Editing a minibinder against the phosphatase SixA

The target, phosphohistidine phosphatase SixA from Rhodospirillales: MTLYLVQHGDALGKAQDPERPLSDKGLRDVRTMASFLAESGVRPRRIIHSGKTRAMETAMLLYEGIGDGVVEEIDIGLSPNDPTGPLKDLAESWDADIMVVGHLPFMGRMVAHLLGAESGPAPVAFEPGSVACLQMVEDGNWRIQWMIRPSLLQTLRNGT

The starting design, a 74-residue minibinder: MSRKYMYFLQMKGFIELIERRGDGLPETYKRQMRYFWSQMSEEEKRLAREFAEMRKRENGSRFAELYDFVLSLR

In silico complex, binder last:
């Protein structure tokens, strides 16, 4: 079981657009990430999201690159301050790889929860559009496989 | 609750994303819209048709393939 935790791409502020869609930077960052993940063979069976416009748009752009499974909102509570337990229970009961698009601080707290930490500091430095990959190695035991920020991918595109 | 229109709102947001990107209508996006449609209530389907008709009037022929695809759904 592999779980991909995604912070939505960069989004407009409420004053610019109350729906807070992805910014031009967010669109570019998420498209670049989607291409990288597709080329790397990342193929989640489901891409689930919080229902916020910015999370849904991020999920759909990732889906465009990956091309398999479905994208949907499910009623599990993925808002920034929601409890992480319901998602952990879902991930441990599911028999397929899942990608989850949501928000900070939820994503940082979720990684900490999977690693067996209590309410400690976030163990990874998410930025908008980042993806963390965790694998369950035994029931309830998770390991980080990798975490990639869009800023790292921009370095690769711009130089050698 | 907001869940009453959940699949209509997902379809609407997806249509708006396609319009903003301007990159056409790949088969993967058609497959996703068929999935949303399959989950919709009859009221949500009606709202989706009304939305596609409105956007077709607003945007003319620019995204005609997109709106006609949505209006073709059963």
């Amino acid at each position: 079981m592999t779980l991909y935790l995604v912070q939505h791409g960069d989004a407009l502020g409420k004053a610019q657009d109350p729906e807070r869609p992805l910014s031009d930077k967010g669109l570019r960052d998420v498209r670049t990430m989607a291409s990288f993940l597709a080329e790397s063979g990342v193929r989640p069976r489901r891409i689930i999201h919080s229902g916020k416009t910015r999370a849904m748009e991020t999920a759909m752009l990732l889906y465009e690159g990956i091309g398999d499974g479905v994208v949907e909102e499910i009623d599990i509570g993925l808002s920034p301050n929601d409890p992480t337990g319901p998602l952990k229970d879902l991930a441990e009961s599911w028999d397929a790889d899942i990608m989850v698009v949501g928000h900070l601080p939820f994503m940082g707290r979720m990684v900490a929860h999977l690693l067996g930490a209590e309410s400690g500091p976030a163990p990874v430095a998410f930025e908008p559009g980042s993806v963390a990959c965790l694998q369950m190695v035994e029931d309830g035991n998770w390991r980080i496989q990798w975490m990639i920020r869009p800023s790292l991918l921009q370095t690769l595109r711009n130089g050698t | 609750m907001s869940r009453k229109y959940m699949y209509f709102l997902q379809m609407k947001g997806f249509i708006e994303l396609i319009e903003r990107r301007g990159d056409g209508l790949p088969e993967t996006y058609k497959r996703q819209m068929r999935y949303f449609w399959s989950q919709m209530s009859e009221e949500e389907k009606r709202l989706a048709r009304e939305f596609a008709e409105m956007r077709k009037r607003e945007n003319g022929s620019r995204f005609a393939e997109l709106y006609d695809f949505v209006l073709s759904l059963r």

The site on the target combined a helix carrying Glu57, Met60, Leu61, Tyr63 and Glu64, a strand running from Val70 to Glu73 with Asp75 just beyond, and a flank around Leu22 and Arg31. The binder met this largely acidic surface mainly through its first two helices. Every structure and outcome here came from computational prediction, and none was measured. Each variant was compared with the parent sequence, meaning the best design up to that point.

1. Arg20His changed a first-helix arginine that hydrogen-bonded to the backbone of target Leu22 and formed a salt bridge with target Glu57. The prediction was a weaker binder, and the edit was dropped. No reliable pose emerged. Histidine is shorter and mostly uncharged, so it probably could not replace those links.

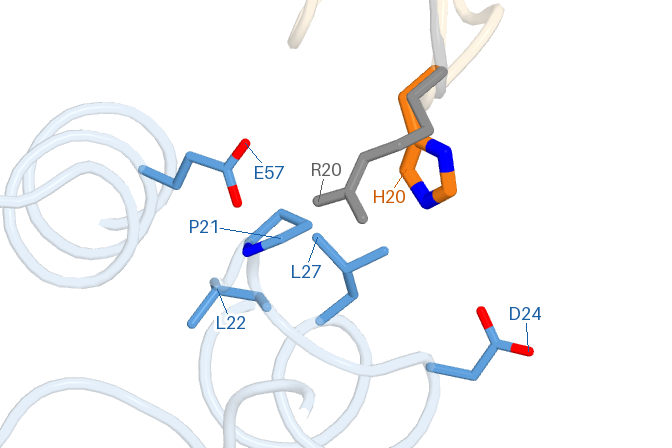
Arg20His, overlaid on the parent's pose near target Leu22, Asp24 and Glu57, with the old side chain gray, the new one orange and target residues blue. These views use one predicted model apiece and draw its polar contacts as dashes; the discussion ignores those that don't recur across predictions.

2. Asp23Glu + Tyr29Phe altered a loop residue paired with target Arg31 and a second-helix tyrosine that lay against target Glu64 and hydrogen-bonded to it. With these edits, predicted binding improved, and the variant became the parent sequence. Glu23 kept the salt bridge, while Phe29 kept the packing without the hydrogen bond. The hydroxyl therefore looked dispensable, though neither edit could be credited alone.

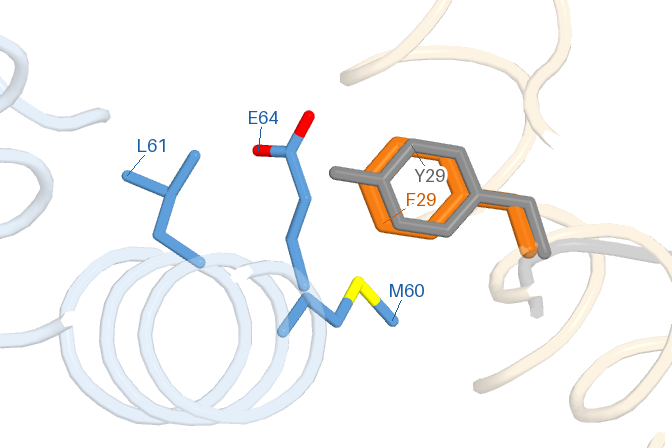
Tyr29Phe beside target Met60, Leu61 and Glu64.

3. Arg20Tyr + Phe36Asn replaced the arginine linked to target Leu22 and Glu57, along with a second-helix ring that only grazed target Val71. The variant was expected to fall far short of the parent and was discarded. Its pose was too uncertain to interpret. Losing the positive charge may have hurt, as may putting polar asparagine in a hydrophobic position.

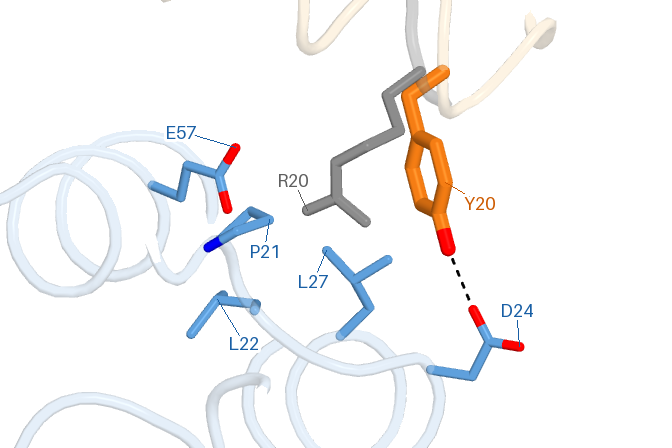
Arg20Tyr near target Leu22, Asp24 and Glu57.

4. Gln10Asn + Arg20Gln paired another arginine replacement with a shorter amide on the first helix. Gln10 had hydrogen-bonded to target His49 and the backbone of target Glu73, and also rested against target Glu72. The modelled hold loosened greatly, so the parent stayed. Again there was no trustworthy pose. Both edits shortened a hydrogen-bonding side chain, and either might have left its partners out of reach.

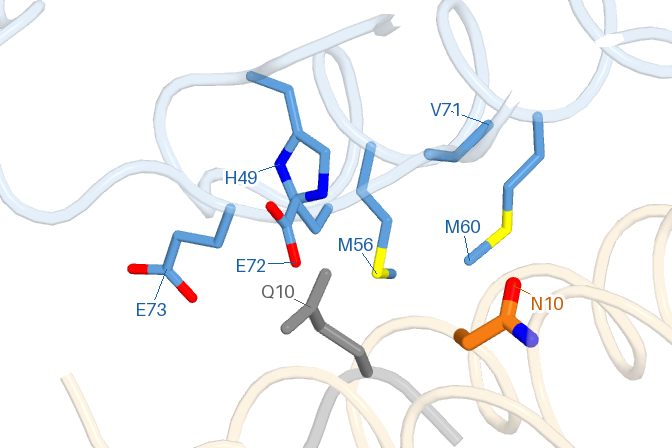
Gln10Asn, overlaid on the parent's pose near target His49, Glu72 and Glu73.

5. Met6His + Tyr35Phe changed a first-helix methionine resting on target Glu73 and a second-helix tyrosine that lay across target Val70 and Glu72, hydrogen-bonding to the latter. This came out as a probably worse binder and was not kept. His6 added a hydrogen bond to the Glu73 backbone, but Phe35 retained only its packing, and binder Gln10 lost its bond to target His49. Those losses may have outweighed the gain.

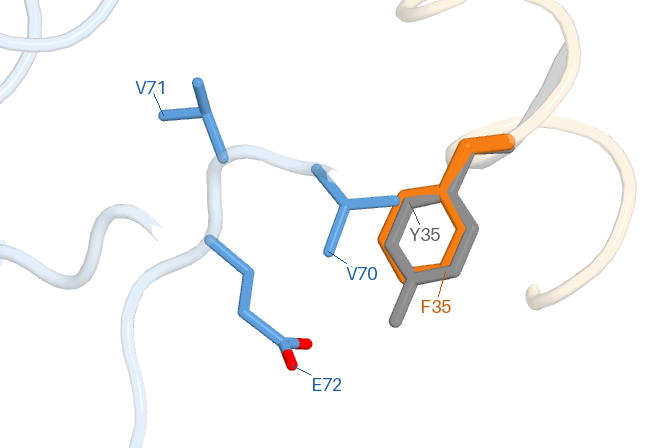
Tyr35Phe beside target Val70, Val71 and Glu72.

6. Tyr7Asn removed a first-helix tyrosine that also hydrogen-bonded to target Glu72. Once it was introduced, predicted binding weakened sharply, and the edit was dropped. Asn7 made no lasting contact, and binder Tyr35 stopped packing against Glu72. Asparagine can donate a hydrogen bond too, but it was probably too short to do so here.

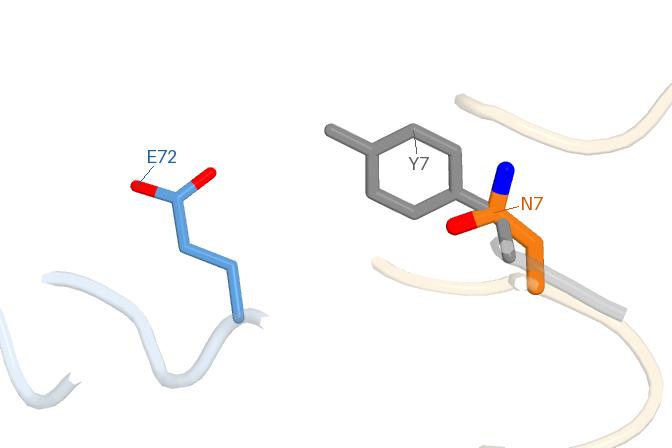
Tyr7Asn and target Glu72.

7. Met6Lys returned to the methionine resting on target Glu73. The variant was expected to surpass the parent by a wide margin, and replaced it. Lys6 kept the packing, hydrogen-bonded to the Glu73 backbone and formed salt bridges with target Glu72 and Asp75. Elsewhere, binder Tyr7 settled against Glu72, Arg20 paired with target Asp24 and Phe36 met target Met60. Lysine likely suited this acidic cluster because it offered a methionine-like stalk with a positive tip.

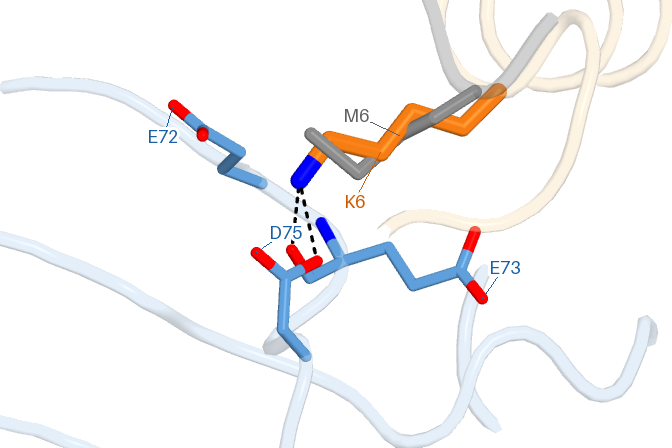
Met6Lys among target Glu72, Glu73 and Asp75.

8. Leu17Ile reshaped a first-helix side chain lying against target Glu57, Met60 and Leu61. The computed hold stayed about the same, and the parent was retained. Ile17 traded Leu61 for target Met56. Binder Phe14, Arg20 and Phe29 gained packing, while Lys6 and Gln10 each lost a hydrogen bond. The patch seemed to accept either hydrophobic shape.

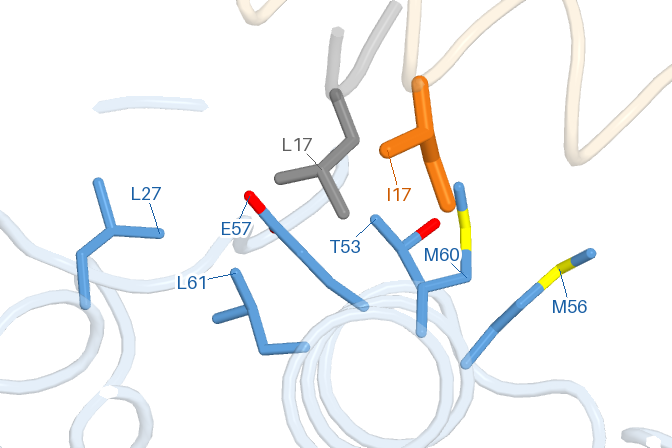
Leu17Ile against target Met56, Glu57, Met60 and Leu61.

9. Ser2Arg + Arg21Leu changed a serine near the N-terminus that hydrogen-bonded to target Asp75, and a first-helix arginine that paired with target Glu64 but sat close to the like-charged target Arg31. The model pointed to a better binder, which became the parent sequence. Arg2 only brushed Asp75, whereas Leu21 nestled against target Arg31 and Leu61, and binder Arg3 gained a hydrogen bond to the backbone of target Gly51. Swapping repulsion for packing plausibly helped, even though binder Glu23 now lay near Glu64, but neither edit was tested alone.

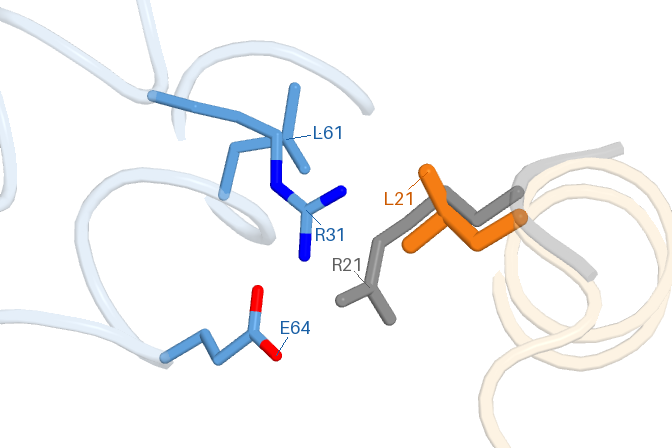
Arg21Leu near target Arg31, Leu61 and Glu64.

10. Met33Lys + Glu53Lys altered residues on the second and third helices, neither in regular contact with the target. With both in place, predicted binding weakened, and they were dropped. Neither lysine engaged the target, while binder Leu21 lost target Leu61 and binder Thr28 gained packing on target Tyr63. The contacts offered no clear explanation.

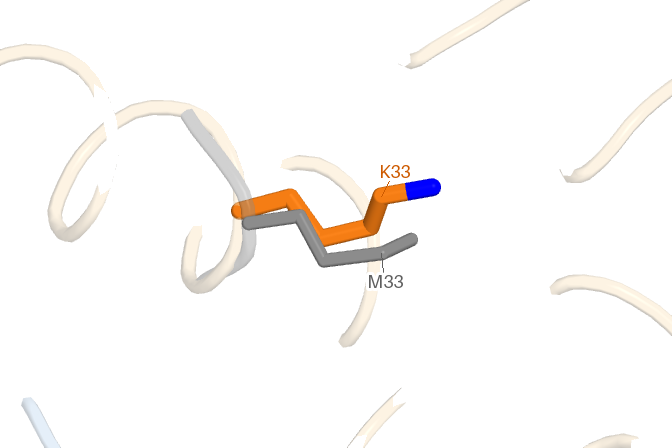
Met33Lys, with no target residue near enough to draw.

11. Gln10Leu replaced the glutamine that hydrogen-bonded to target His49 and the Glu73 backbone and also touched target Met56 and Glu72. The variant was expected to trail the parent badly and was set aside. Leu10 kept only Met56, and binder Arg3 lost its links to target Gly51 and Glu73, although new contacts appeared elsewhere. Together with the earlier asparagine variant, this suggested that the position needed both glutamine's reach and its amide.

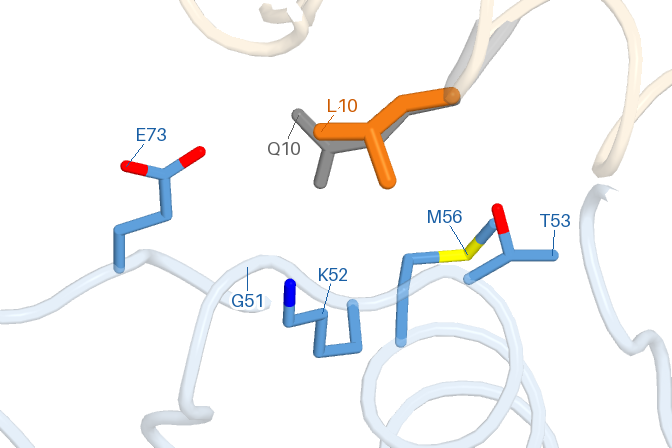
Gln10Leu near target Gly51, Met56 and Glu73, with the old binder overlaid on the new pose.

12. Leu21Met changed the leucine packed against target Arg31 and Leu61. The modelled hold loosened, so leucine stayed. Met21 still touched Leu61 but no longer Arg31. A branched side chain may have filled this spot better than a slender, flexible one.

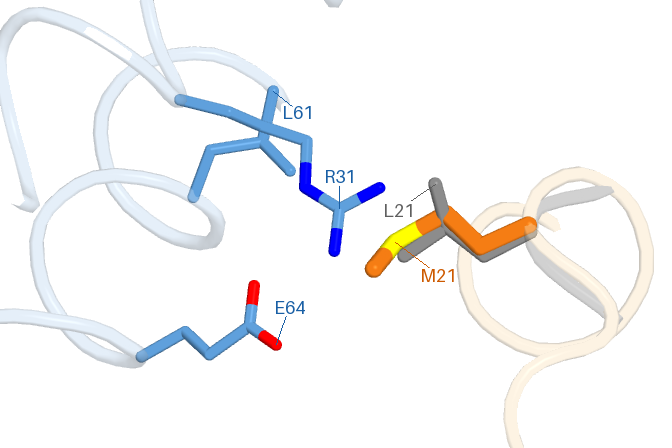
Leu21Met near target Arg31, Leu61 and Glu64.

13. Leu21Phe + Phe36Leu enlarged that same leucine and shrank the ring that skimmed target Val71. The forecast was a much worse binder, and both edits were discarded. Phe21 packed on target Leu27 instead, with a backbone hydrogen bond to target Arg31, and Leu36 had no lasting contact. Binder Arg3 and Lys6 also lost links. The bulkier ring may have shifted the binder, though the edit at position 36 could equally have contributed.

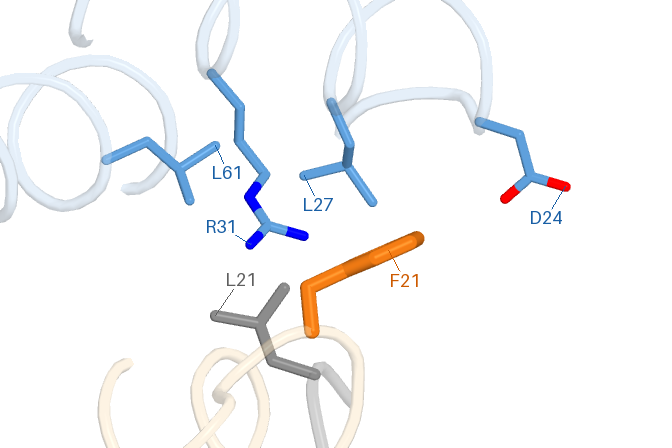
Leu21Phe near target Leu27, Arg31 and Leu61.

14. Arg3Lys changed an arginine in the N-terminal loop that hydrogen-bonded to the backbone of target Gly51 and both packed and paired with target Glu73. With lysine there, predicted binding weakened, and arginine was retained. Lys3 found no steady partner, and binder Lys6 lost its salt bridge to target Glu72 and its packing on Glu73. Charge alone seemed insufficient, perhaps because arginine's broad tip can engage several partners at once.

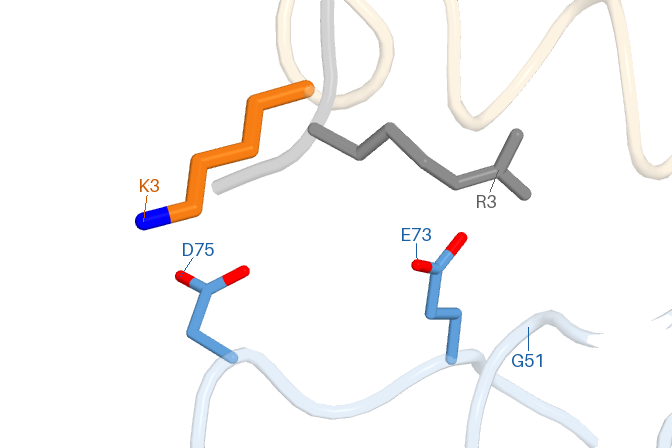
Arg3Lys near target Gly51, Glu73 and Asp75.

15. Lys6Leu + Arg20Tyr replaced the lysine in the target's Glu72, Glu73 and Asp75 cluster and the arginine now touching target Leu22, Asp24 and Leu27. The variant was expected to fall far below the parent and was dropped. Leu6 kept only its packing on Glu73. Tyr20 hydrogen-bonded to Asp24 and still touched Leu27, but lost the Leu22 backbone bond. Giving up salt bridges at both ends of the first helix was the likely cost.

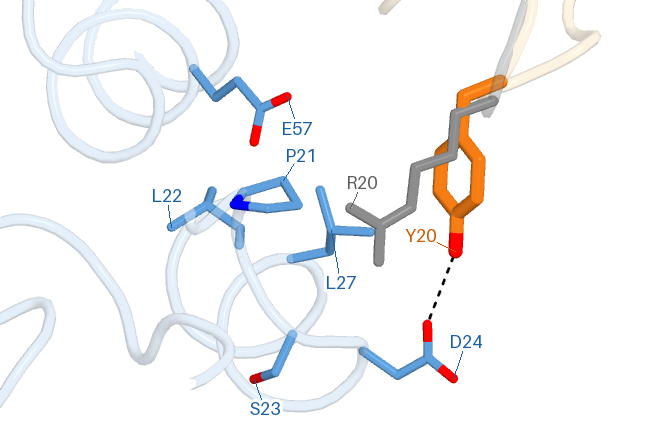
Arg20Tyr near target Leu22, Asp24 and Leu27.

16. Leu21Glu + Arg31Lys changed the leucine against target Arg31 and Leu61, plus the binder's own Arg31, which hydrogen-bonded from the second helix to target Tyr63. The computed hold loosened, and the parent stood. Glu21 formed a salt bridge with target Arg31 and touched target Leu27 but left Leu61, while Lys31 made only glancing contacts. The new charge pair apparently did not repay the lost packing and hydrogen bond.

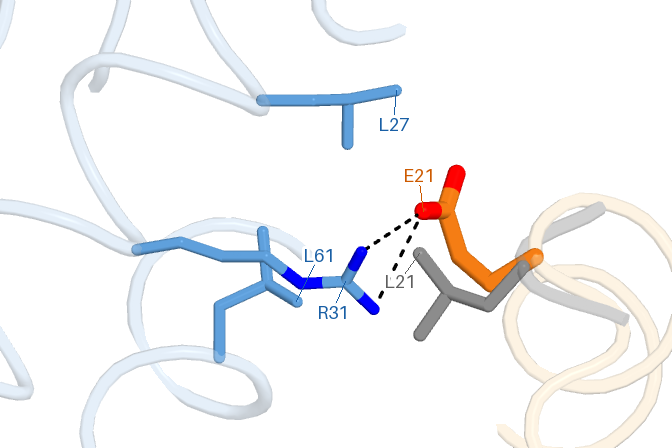
Leu21Glu near target Leu27, Arg31 and Leu61.

The best design was variant 9, carrying Ser2Arg + Met6Lys + Arg21Leu + Asp23Glu + Tyr29Phe. It had a confidently modelled interface and was predicted to bind far better than the starting design.

Its sequence: MRRKYKYFLQMKGFIELIERLGEGLPETFKRQMRYFWSQMSEEEKRLAREFAEMRKRENGSRFAELYDFVLSLR

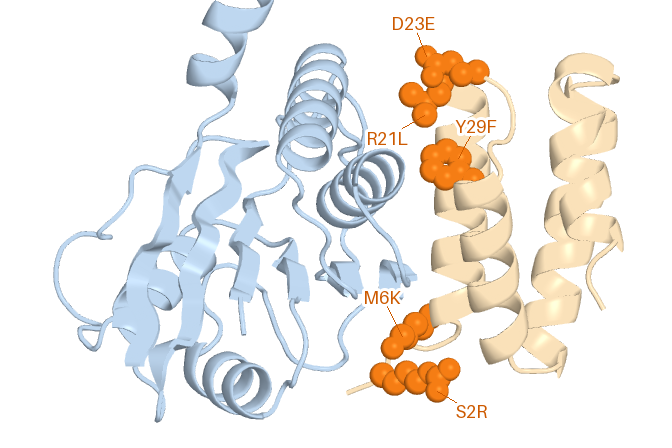
The final complex, with the target pale blue, the binder pale orange and side chains that differ from the start shown as orange spheres.

For this target, the predictions favored long, positive or hydrogen-bonding side chains facing its acidic strand. Binder Lys6 gave the clearest gain, alongside Arg3, Tyr7 and Gln10, each of which did worse when replaced alone. Tyr35 and Gln32 contacted the same strand, though Tyr35 was changed only in a pair and Gln32 never. At the other end, arginine was favored at binder position 20, facing target Leu22 and Asp24.

Against the target's helix, the predictions favored hydrophobic residues: leucine or isoleucine at binder position 17 and leucine at 21, with Phe14 and Phe29 supplying further packing. Binder Glu23 and Arg31 added polar links to target Arg31 and Tyr63, respectively. The changes to avoid were shortening the polar anchors, making them hydrophobic, and assuming that lysine could stand in for arginine.